# Mutational analysis of a nanobody against a DUF4404 domain-containing protein

The binder covered a helical surface of a DUF4404 domain-containing protein from Planctomycetota, where acidic and polar side chains lay alongside small residues such as alanine and glycine. All structures and binding effects described here were inferred by computation, not observed in experiments.

Target sequence: MSHKELNEALEIVRRELSSNEQLDPTDVARLRSTMEQIETALQHQPQNSESLSENVTSAASSFEQSHPRLTETLGQIADMLQQMGI

Starting nanobody (VHH): QVQLVETGGGLVQPGGSLRLSCTASGFTFRFFSMNWVRQAPGKGLEWLSGISGIGTSTYYVDSVKGRFTISRDNAKNTLYLQMNSLQPDDTAVYFCARPSAVRYYLGSGFSYWGQGTQVTVSS

Folding the sequences together gives this model.
Amino acid sequence: MSHKELNEALEIVRRELSSNEQLDPTDVARLRSTMEQIETALQHQPQNSESLSENVTSAASSFEQSHPRLTETLGQIADMLQQMGI
Amino acid sequence: QVQLVETGGGLVQPGGSLRLSCTASGFTFRFFSMNWVRQAPGKGLEWLSGISGIGTSTYYVDSVKGRFTISRDNAKNTLYLQMNSLQPDDTAVYFCARPSAVRYYLGSGFSYWGQGTQVTVSS
Repeated sequence: MSHKELNEALEIVRRELSSNEQLDPTDVARLRSTMEQIETALQHQPQNSESLSENVTSAASSFEQSHPRLTETLGQIADMLQQMGI
Repeated sequence: QVQLVETGGGLVQPGGSLRLSCTASGFTFRFFSMNWVRQAPGKGLEWLSGISGIGTSTYYVDSVKGRFTISRDNAKNTLYLQMNSLQPDDTAVYFCARPSAVRYYLGSGFSYWGQGTQVTVSS
């Protein structure tokens, strides 16, 4: 598991959020906020008590019926975060 | 820890049937497409079938269409392969597989595999 794979997965999600107008704006905002928290953690800044892996999992649930590929990418991100302990 | 455990293999006569199961743990099962692959003696890995995370789409290699049925029960974190009309060429170790990393594609995009279950089709 490497930062490279995580960064590639995050980039795929960023592109999907920018190009897919069918996504609910509230779900998008929640996911964007979670992605910013991940980027901050990768720069080794302190984080509070909430698990980023759990936050990604919760955000992914909003897309599981309508966007199975996005959901799978988010699931892979959650697994990578869990292996990193964040 | 991602874990996949296959069961249900065995010895069966040509024309017979078997149902394979794969129990998943350590990840949110319903988020991931799942796949069955097999490895016959002296051969490489062969992808057989896939199913979407919520179970609405299924896919098969031509050689098993009409004979094999993939399904899943997300409440039990379990993937299934119903195999009918088995022939000696179906003899192999069967694995369930989960996609990993977004760059992996069919046949090479799986990084989580079970231990496999042996299926032997012989008179």

Residues were numbered sequentially along each chain, not by an antibody scheme. In the starting model, CDR1 supplied most of the interface, while Arg98 of CDR3 formed a salt bridge with target Asp79. Each new design was made from the best so far, termed the working design.

(1) F32Y/A101G changed CDR1 Phe32, which rested against target Glu72, Gly75 and Gln76, and CDR3 Ala101, which grazed Gln76. The pair amounted to a large downgrade in predicted binding, and no reliable complex was obtained. The added hydroxyl may have fitted poorly against the helix, or glycine may have loosened the loop.

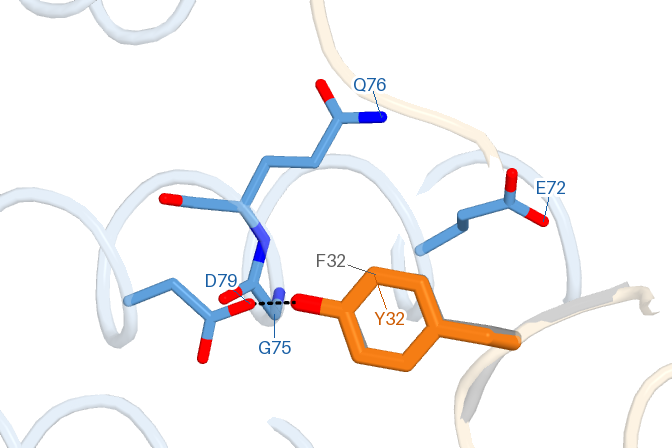
F32Y is shown with the old side chain in gray, the new one in orange, and target Glu72, Gly75, Gln76 and Asp79 in blue. Only one of the repeated predictions is pictured each time, with dashes for its possible hydrogen bonds; a bond that most other predictions lack is treated as absent in the text.

(2) F31H/Y104A replaced CDR1 Phe31, which covered target Thr57, Ala60, Ser61 and Thr71, and CDR3 Tyr104, which had no consistent contact. The combination was predicted to be strongly unfavorable for binding. The nanobody could not be placed with confidence, possibly because the smaller, more polar histidine was a poor substitute for the phenyl ring.

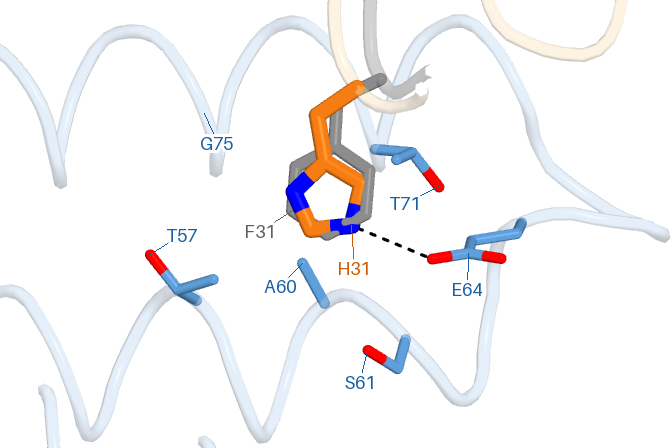
F31H is shown among target Thr57, Ala60, Ser61 and Thr71.

(3) F27L/A101V/F110Y altered CDR1 Phe27, which brushed target Asp79, Ala101, which grazed target Gln76, and CDR3 Phe110, which had no stable contact. Introducing these mutations raised predicted affinity, and this became the working design. Val101 packed against target Glu72, Thr73 and Gln76 and made a backbone hydrogen bond to Gln76, while binder Val102 reached target Glu8. Leu27 and Tyr110 gained no contacts, so the added bulk of valine was the likeliest cause, although it was not tested alone.

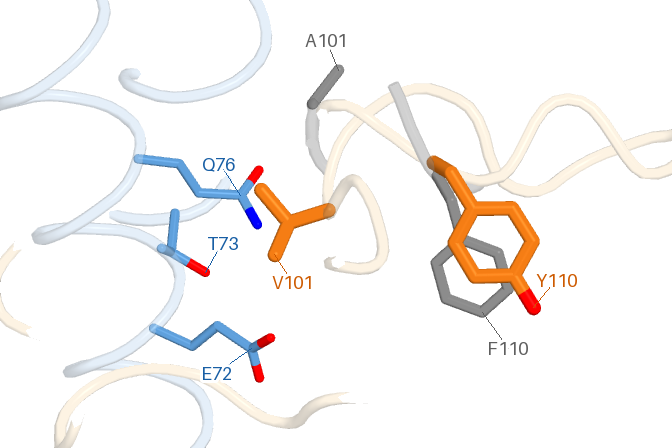
A101V and F110Y are shown with target Glu72, Thr73 and Gln76, the earlier binder overlaid on the new pose.

(4) P99F/V101F/V102L enlarged three CDR3 residues. The Pro99 backbone had hydrogen-bonded to target Gln76, Val101 had contacted target Glu72, Thr73 and Gln76, and Val102 had lain against target Glu8 and Ala9. Incorporating the mutations reduced computed affinity. Leu102 made a backbone bond to Gln76, but Phe99 and Phe101 did not, and binder Ser33 lost its backbone bond to Glu72. The larger side chains may have shifted both loops.

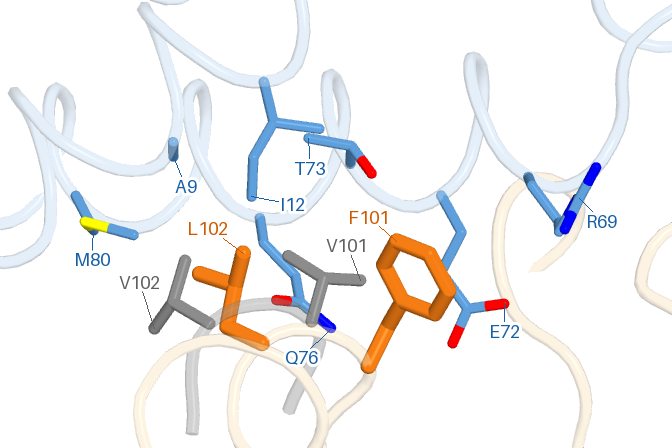
V102L and V101F are shown with target Ala9, Ile12, Glu72, Thr73 and Gln76.

(5) F32W/V102G/Y110F changed Phe32, then seated on target Gly75 and Gln76, Val102, on target Glu8 and Ala9, and Tyr110, which lacked a steady partner. The set represented a severe downgrade in modelled binding and gave no dependable pose. Tryptophan may have been too large for its site, and glycine removed a packing side chain.

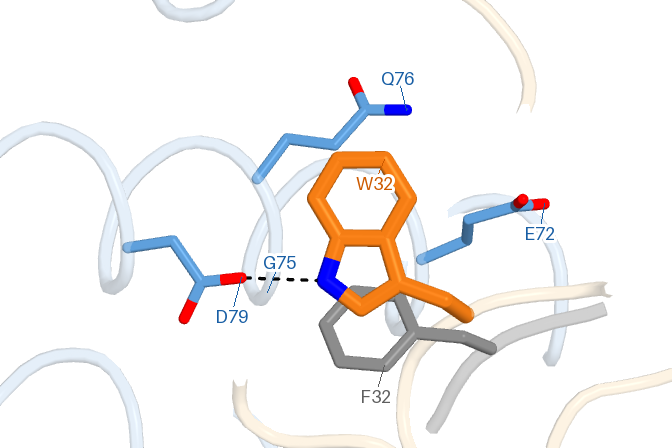
F32W is shown beside target Glu72, Gly75, Gln76 and Asp79.

(6) R30N/S100F/V101T replaced CDR1 Arg30, salt-bridged to target Glu64, CDR3 Ser100, in slight contact with target Gln76, and Val101, packed against target Glu72, Thr73 and Gln76. These mutations were highly unfavorable for predicted binding. No convincing complex emerged, and the lost charge pair, the bulk at position 100 or the hydroxyl at position 101 could each have contributed.

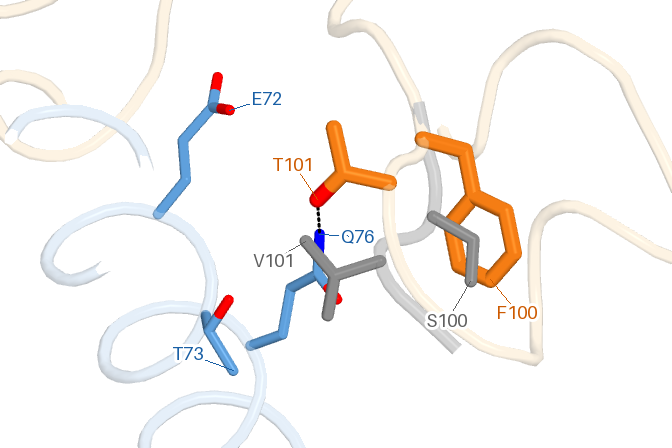
V101T and S100F are shown with target Glu72, Thr73 and Gln76.

(7) T28S removed a methyl group from CDR1 Thr28, which only skimmed target Thr57. Introducing it sharply lowered predicted affinity and left the binding position uncertain. So marginal a contact did not explain the result.

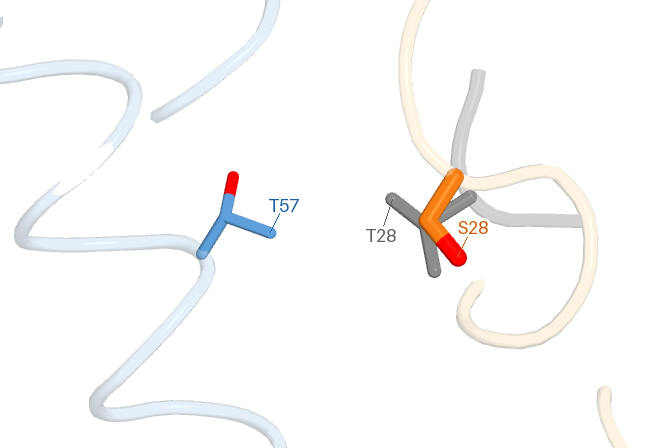
T28S is shown next to target Thr57.

(8) I54S/S100N changed CDR2 Ile54, by then at the fringe of target Glu64 and Gln65, and Ser100, which just reached target Gln76. Incorporating the pair boosted computed affinity, and both mutations entered the working design. Ser54 made no lasting contact, whereas Asn100 hydrogen-bonded to target Glu5 and Gln76. Binder Val2 gained packing against target Asp79, and binder Arg98 a hydrogen bond to Gln76, while binder Pro99 and Tyr112 lost their bonds to target Gln76 and Gln83, respectively. The asparagine amide plausibly helped by bridging two parts of the target, but a contribution from I54S could not be excluded.

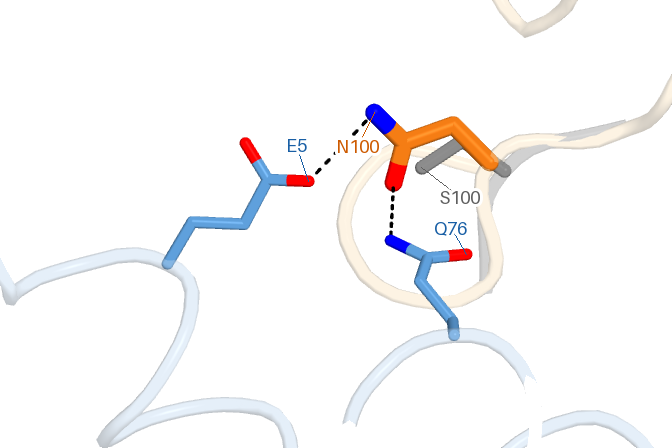
S100N is shown with target Glu5 and Gln76.

(9) F31H/N100Q/V101Y altered Phe31, on target Thr57, Ala60, Ser61, Glu64 and Thr71; Asn100, bonded to target Glu5 and Gln76; and Val101, on target Glu72, Thr73 and Gln76. The result was a major downgrade in predicted binding, with no trustworthy pose. Histidine at position 31 was again suspect, though the larger CDR3 side chains may also have crowded the interface.

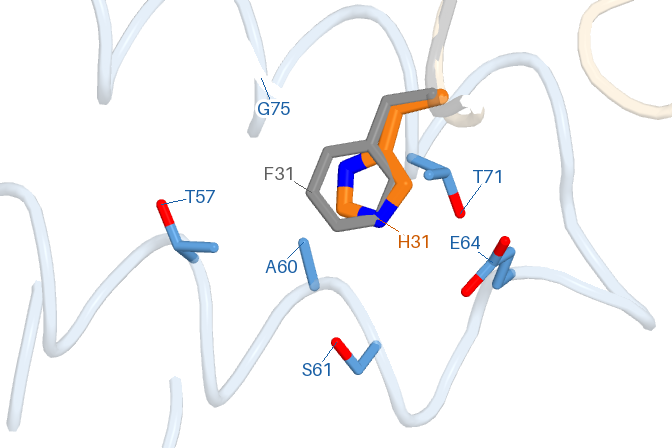
F31H is overlaid on the earlier design's pose, with target Thr57, Ala60, Ser61, Glu64 and Thr71.

(10) Y104P replaced a CDR3 tyrosine that had no persistent contact with the target. The mutation was favorable for predicted binding and joined the working design. Pro104 also stayed clear of the target, but binder Arg103 gained a salt bridge to target Glu8, despite approaching the like-charged target Lys4. Binder Val102 took over packing against target Gln76 from Val101, and the recently gained Val2 and Arg98 contacts disappeared. Proline restricts the backbone, so it probably acted by holding its neighbors in a useful conformation.

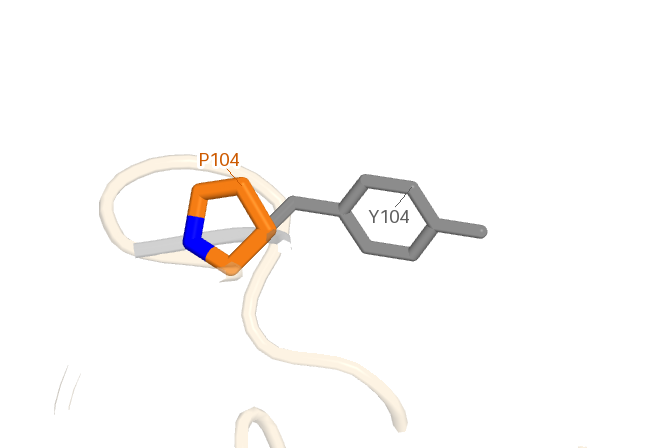
Y104P is shown with no target residue near enough to be drawn.

(11) V102I/R103E changed Val102, which now contacted target Glu5, Glu8, Ala9, Ile12 and Gln76, and Arg103, which lay against Glu5 and paired with Glu8. Introducing the two mutations lowered modelled affinity. Ile102 kept broadly similar packing, but Glu103 placed a negative charge beside both target glutamates. Trading a salt bridge for repulsion was the more likely cause.

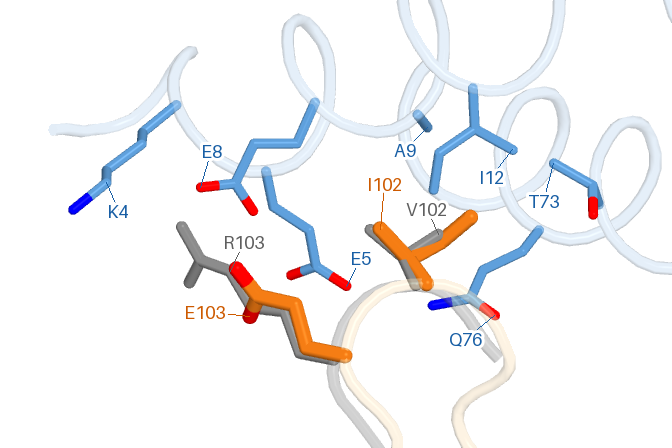
V102I and R103E are shown with target Lys4, Glu5, Glu8, Ala9 and Ile12.

(12) F32P/S33R replaced Phe32, on target Gly75 and Gln76, and CDR1 Ser33, which hydrogen-bonded to target Glu72 through both backbone and side chain. Incorporating them greatly reduced predicted affinity. Pro32 merely grazed Glu72, while Arg33 formed a salt bridge with it but lacked the backbone bond and sat near the positive target Arg69. The new charge pair apparently could not offset the loss of the ring and the serine's bonds.

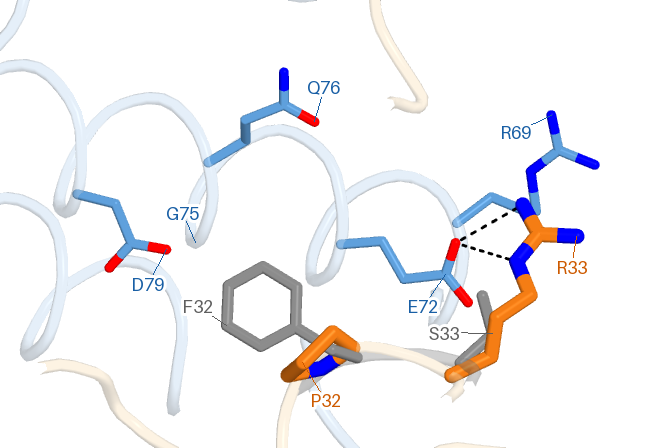
F32P and S33R are shown with target Arg69, Glu72, Gly75 and Gln76.

(13) F32Q/R103N put amides in place of Phe32, on target Gly75 and Gln76, and Arg103, paired with target Glu8. This counted as a downgrade in computed binding. Gln32 hydrogen-bonded to Gln76 and the target Glu72 backbone, and binder Thr28 gained bonds to target Gly75 and Asp79. However, Asn103 had no stable contact, binder Phe31 drew away from target Ser61, and binder Asn100 and Val102 lost their hold on Gln76. The added hydrogen bonds seemed insufficient to replace the lost interactions.

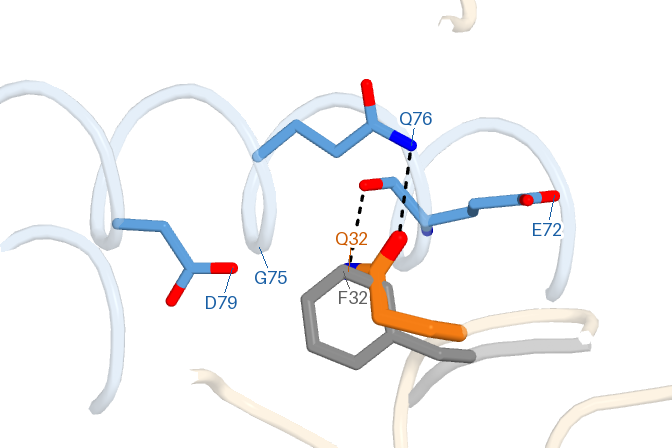
F32Q is shown beside target Glu72, Gly75, Gln76 and Asp79.

(14) S33Y enlarged the serine that hydrogen-bonded to target Glu72. It was predicted to be unfavorable for binding. Tyr33 kept the backbone bond but not the side-chain bond, although binder Val101 regained packing against target Gln76. This single mutation suggested that Glu72 was best met by a hydroxyl close to the binder's backbone.

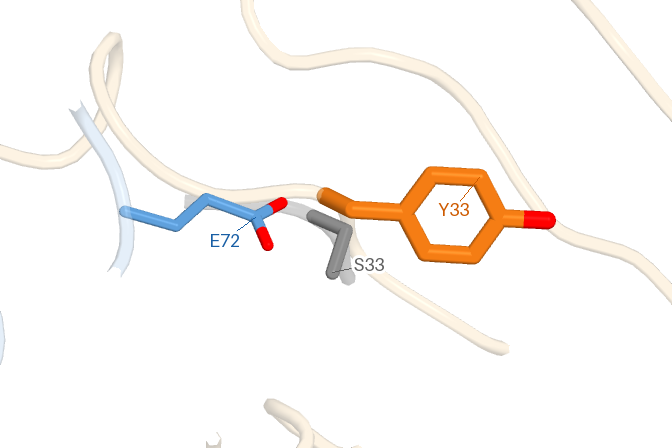
S33Y is shown next to target Glu72.

(15) F32T/V101H changed Phe32, on target Gly75 and Gln76, and Val101, on target Glu72 and Thr73. Introducing the pair lowered predicted affinity substantially. Thr32 scarcely reached Glu72, and His101 hydrogen-bonded to Glu72 but left Thr73. Binder Phe31 and Val102 also lost packing against target Ser61 and Glu5, respectively. Polar side chains again appeared to be poor replacements for nonpolar ones at these sites.

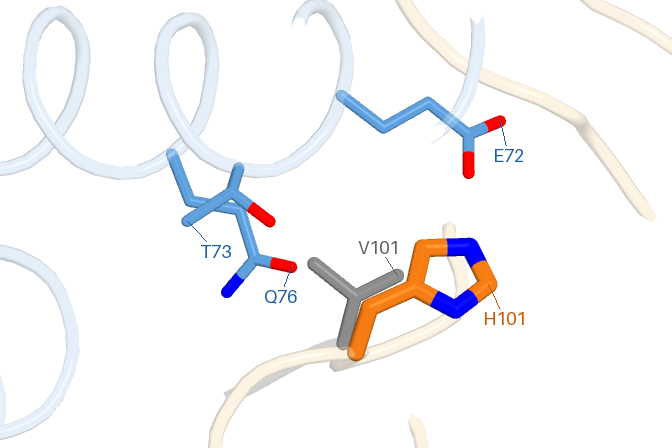
V101H is shown with target Glu72, Thr73 and Gln76.

(16) N100V exchanged the amide bonded to target Glu5 and Gln76 for a nonpolar side chain. Incorporating it markedly reduced computed affinity. Val100 only brushed Gln76, and binder Val102 lost contact with target Glu5 and Glu8, although Val101 regained packing against Gln76. The asparagine's hydrogen bonds therefore probably helped to position the adjacent loop residues as well.

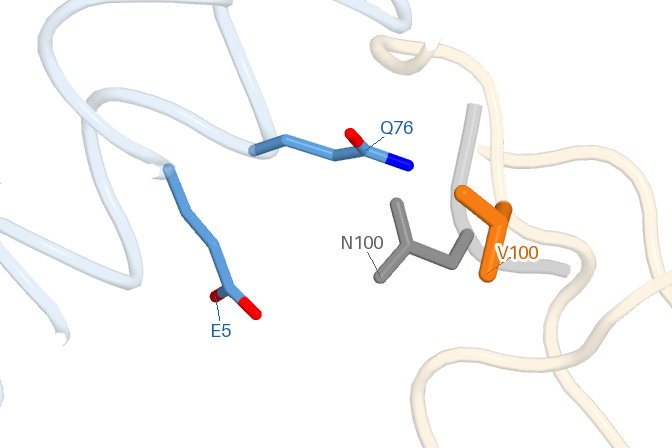
N100V is shown with target Glu5 and Gln76.

(17) F31L/S33K/R103N replaced Phe31, on the patch around target Ala60, Ser33, bonded to target Glu72, and Arg103, paired with target Glu8. Together they were a steep downgrade in predicted binding, and no reliable pose was found. Disturbing these separate attachment points at once was the probable reason.

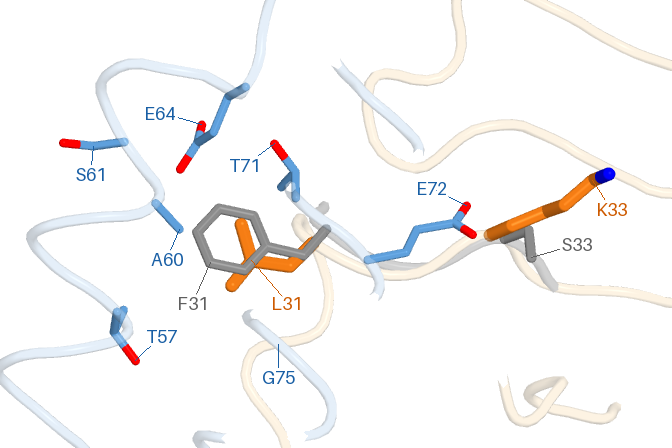
F31L and S33K are shown with target Thr57, Ala60, Ser61, Thr71 and Glu72.

Design 10 was the best overall. It carried F27L/I54S/S100N/A101V/Y104P/F110Y, had a confidently modelled interface, and was predicted to bind far better than the starting nanobody.

Final sequence: QVQLVETGGGLVQPGGSLRLSCTASGLTFRFFSMNWVRQAPGKGLEWLSGISGSGTSTYYVDSVKGRFTISRDNAKNTLYLQMNSLQPDDTAVYFCARPNVVRPYLGSGYSYWGQGTQVTVSS

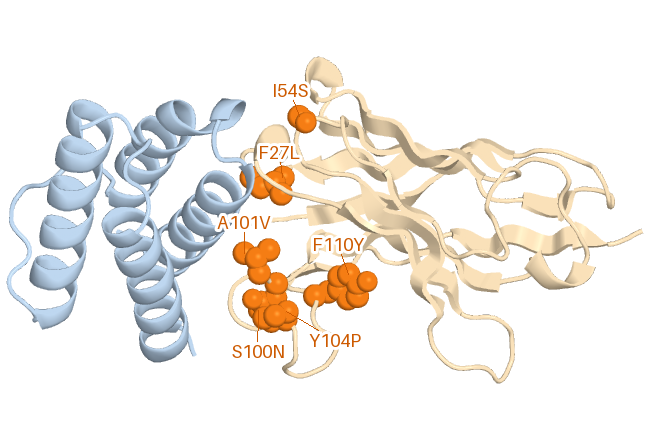
The final complex is shown with the target in pale blue, the binder in pale orange, and side chains that differ from the start as orange spheres.

In CDR1, the predictions favored the original contacts: Arg30 paired with target Glu64, Phe31 on the patch around target Ala60 and Thr71, Phe32 over target Gly75 and Gln76, and the small hydroxyl side chain of Ser33 at target Glu72. In CDR3, they favored arginines at positions 98 and 103 for target Asp79 and Glu8, and a short amide at 100 between target Glu5 and Gln76. Compact valines suited position 101, against target Glu72 and Thr73, and position 102, around target Ala9 and Ile12. Proline at 104 appeared to help through loop shape.

The predictions argued most directly against the binder mutations T28S, S33Y and N100V, each tested alone. They also disfavored replacing Phe31 or Phe32, placing large or polar residues at 101, and removing or reversing the charge at 103, although that evidence came only from combined mutations. New polar contacts did not improve predicted binding when they came at the expense of the aromatic packing in CDR1.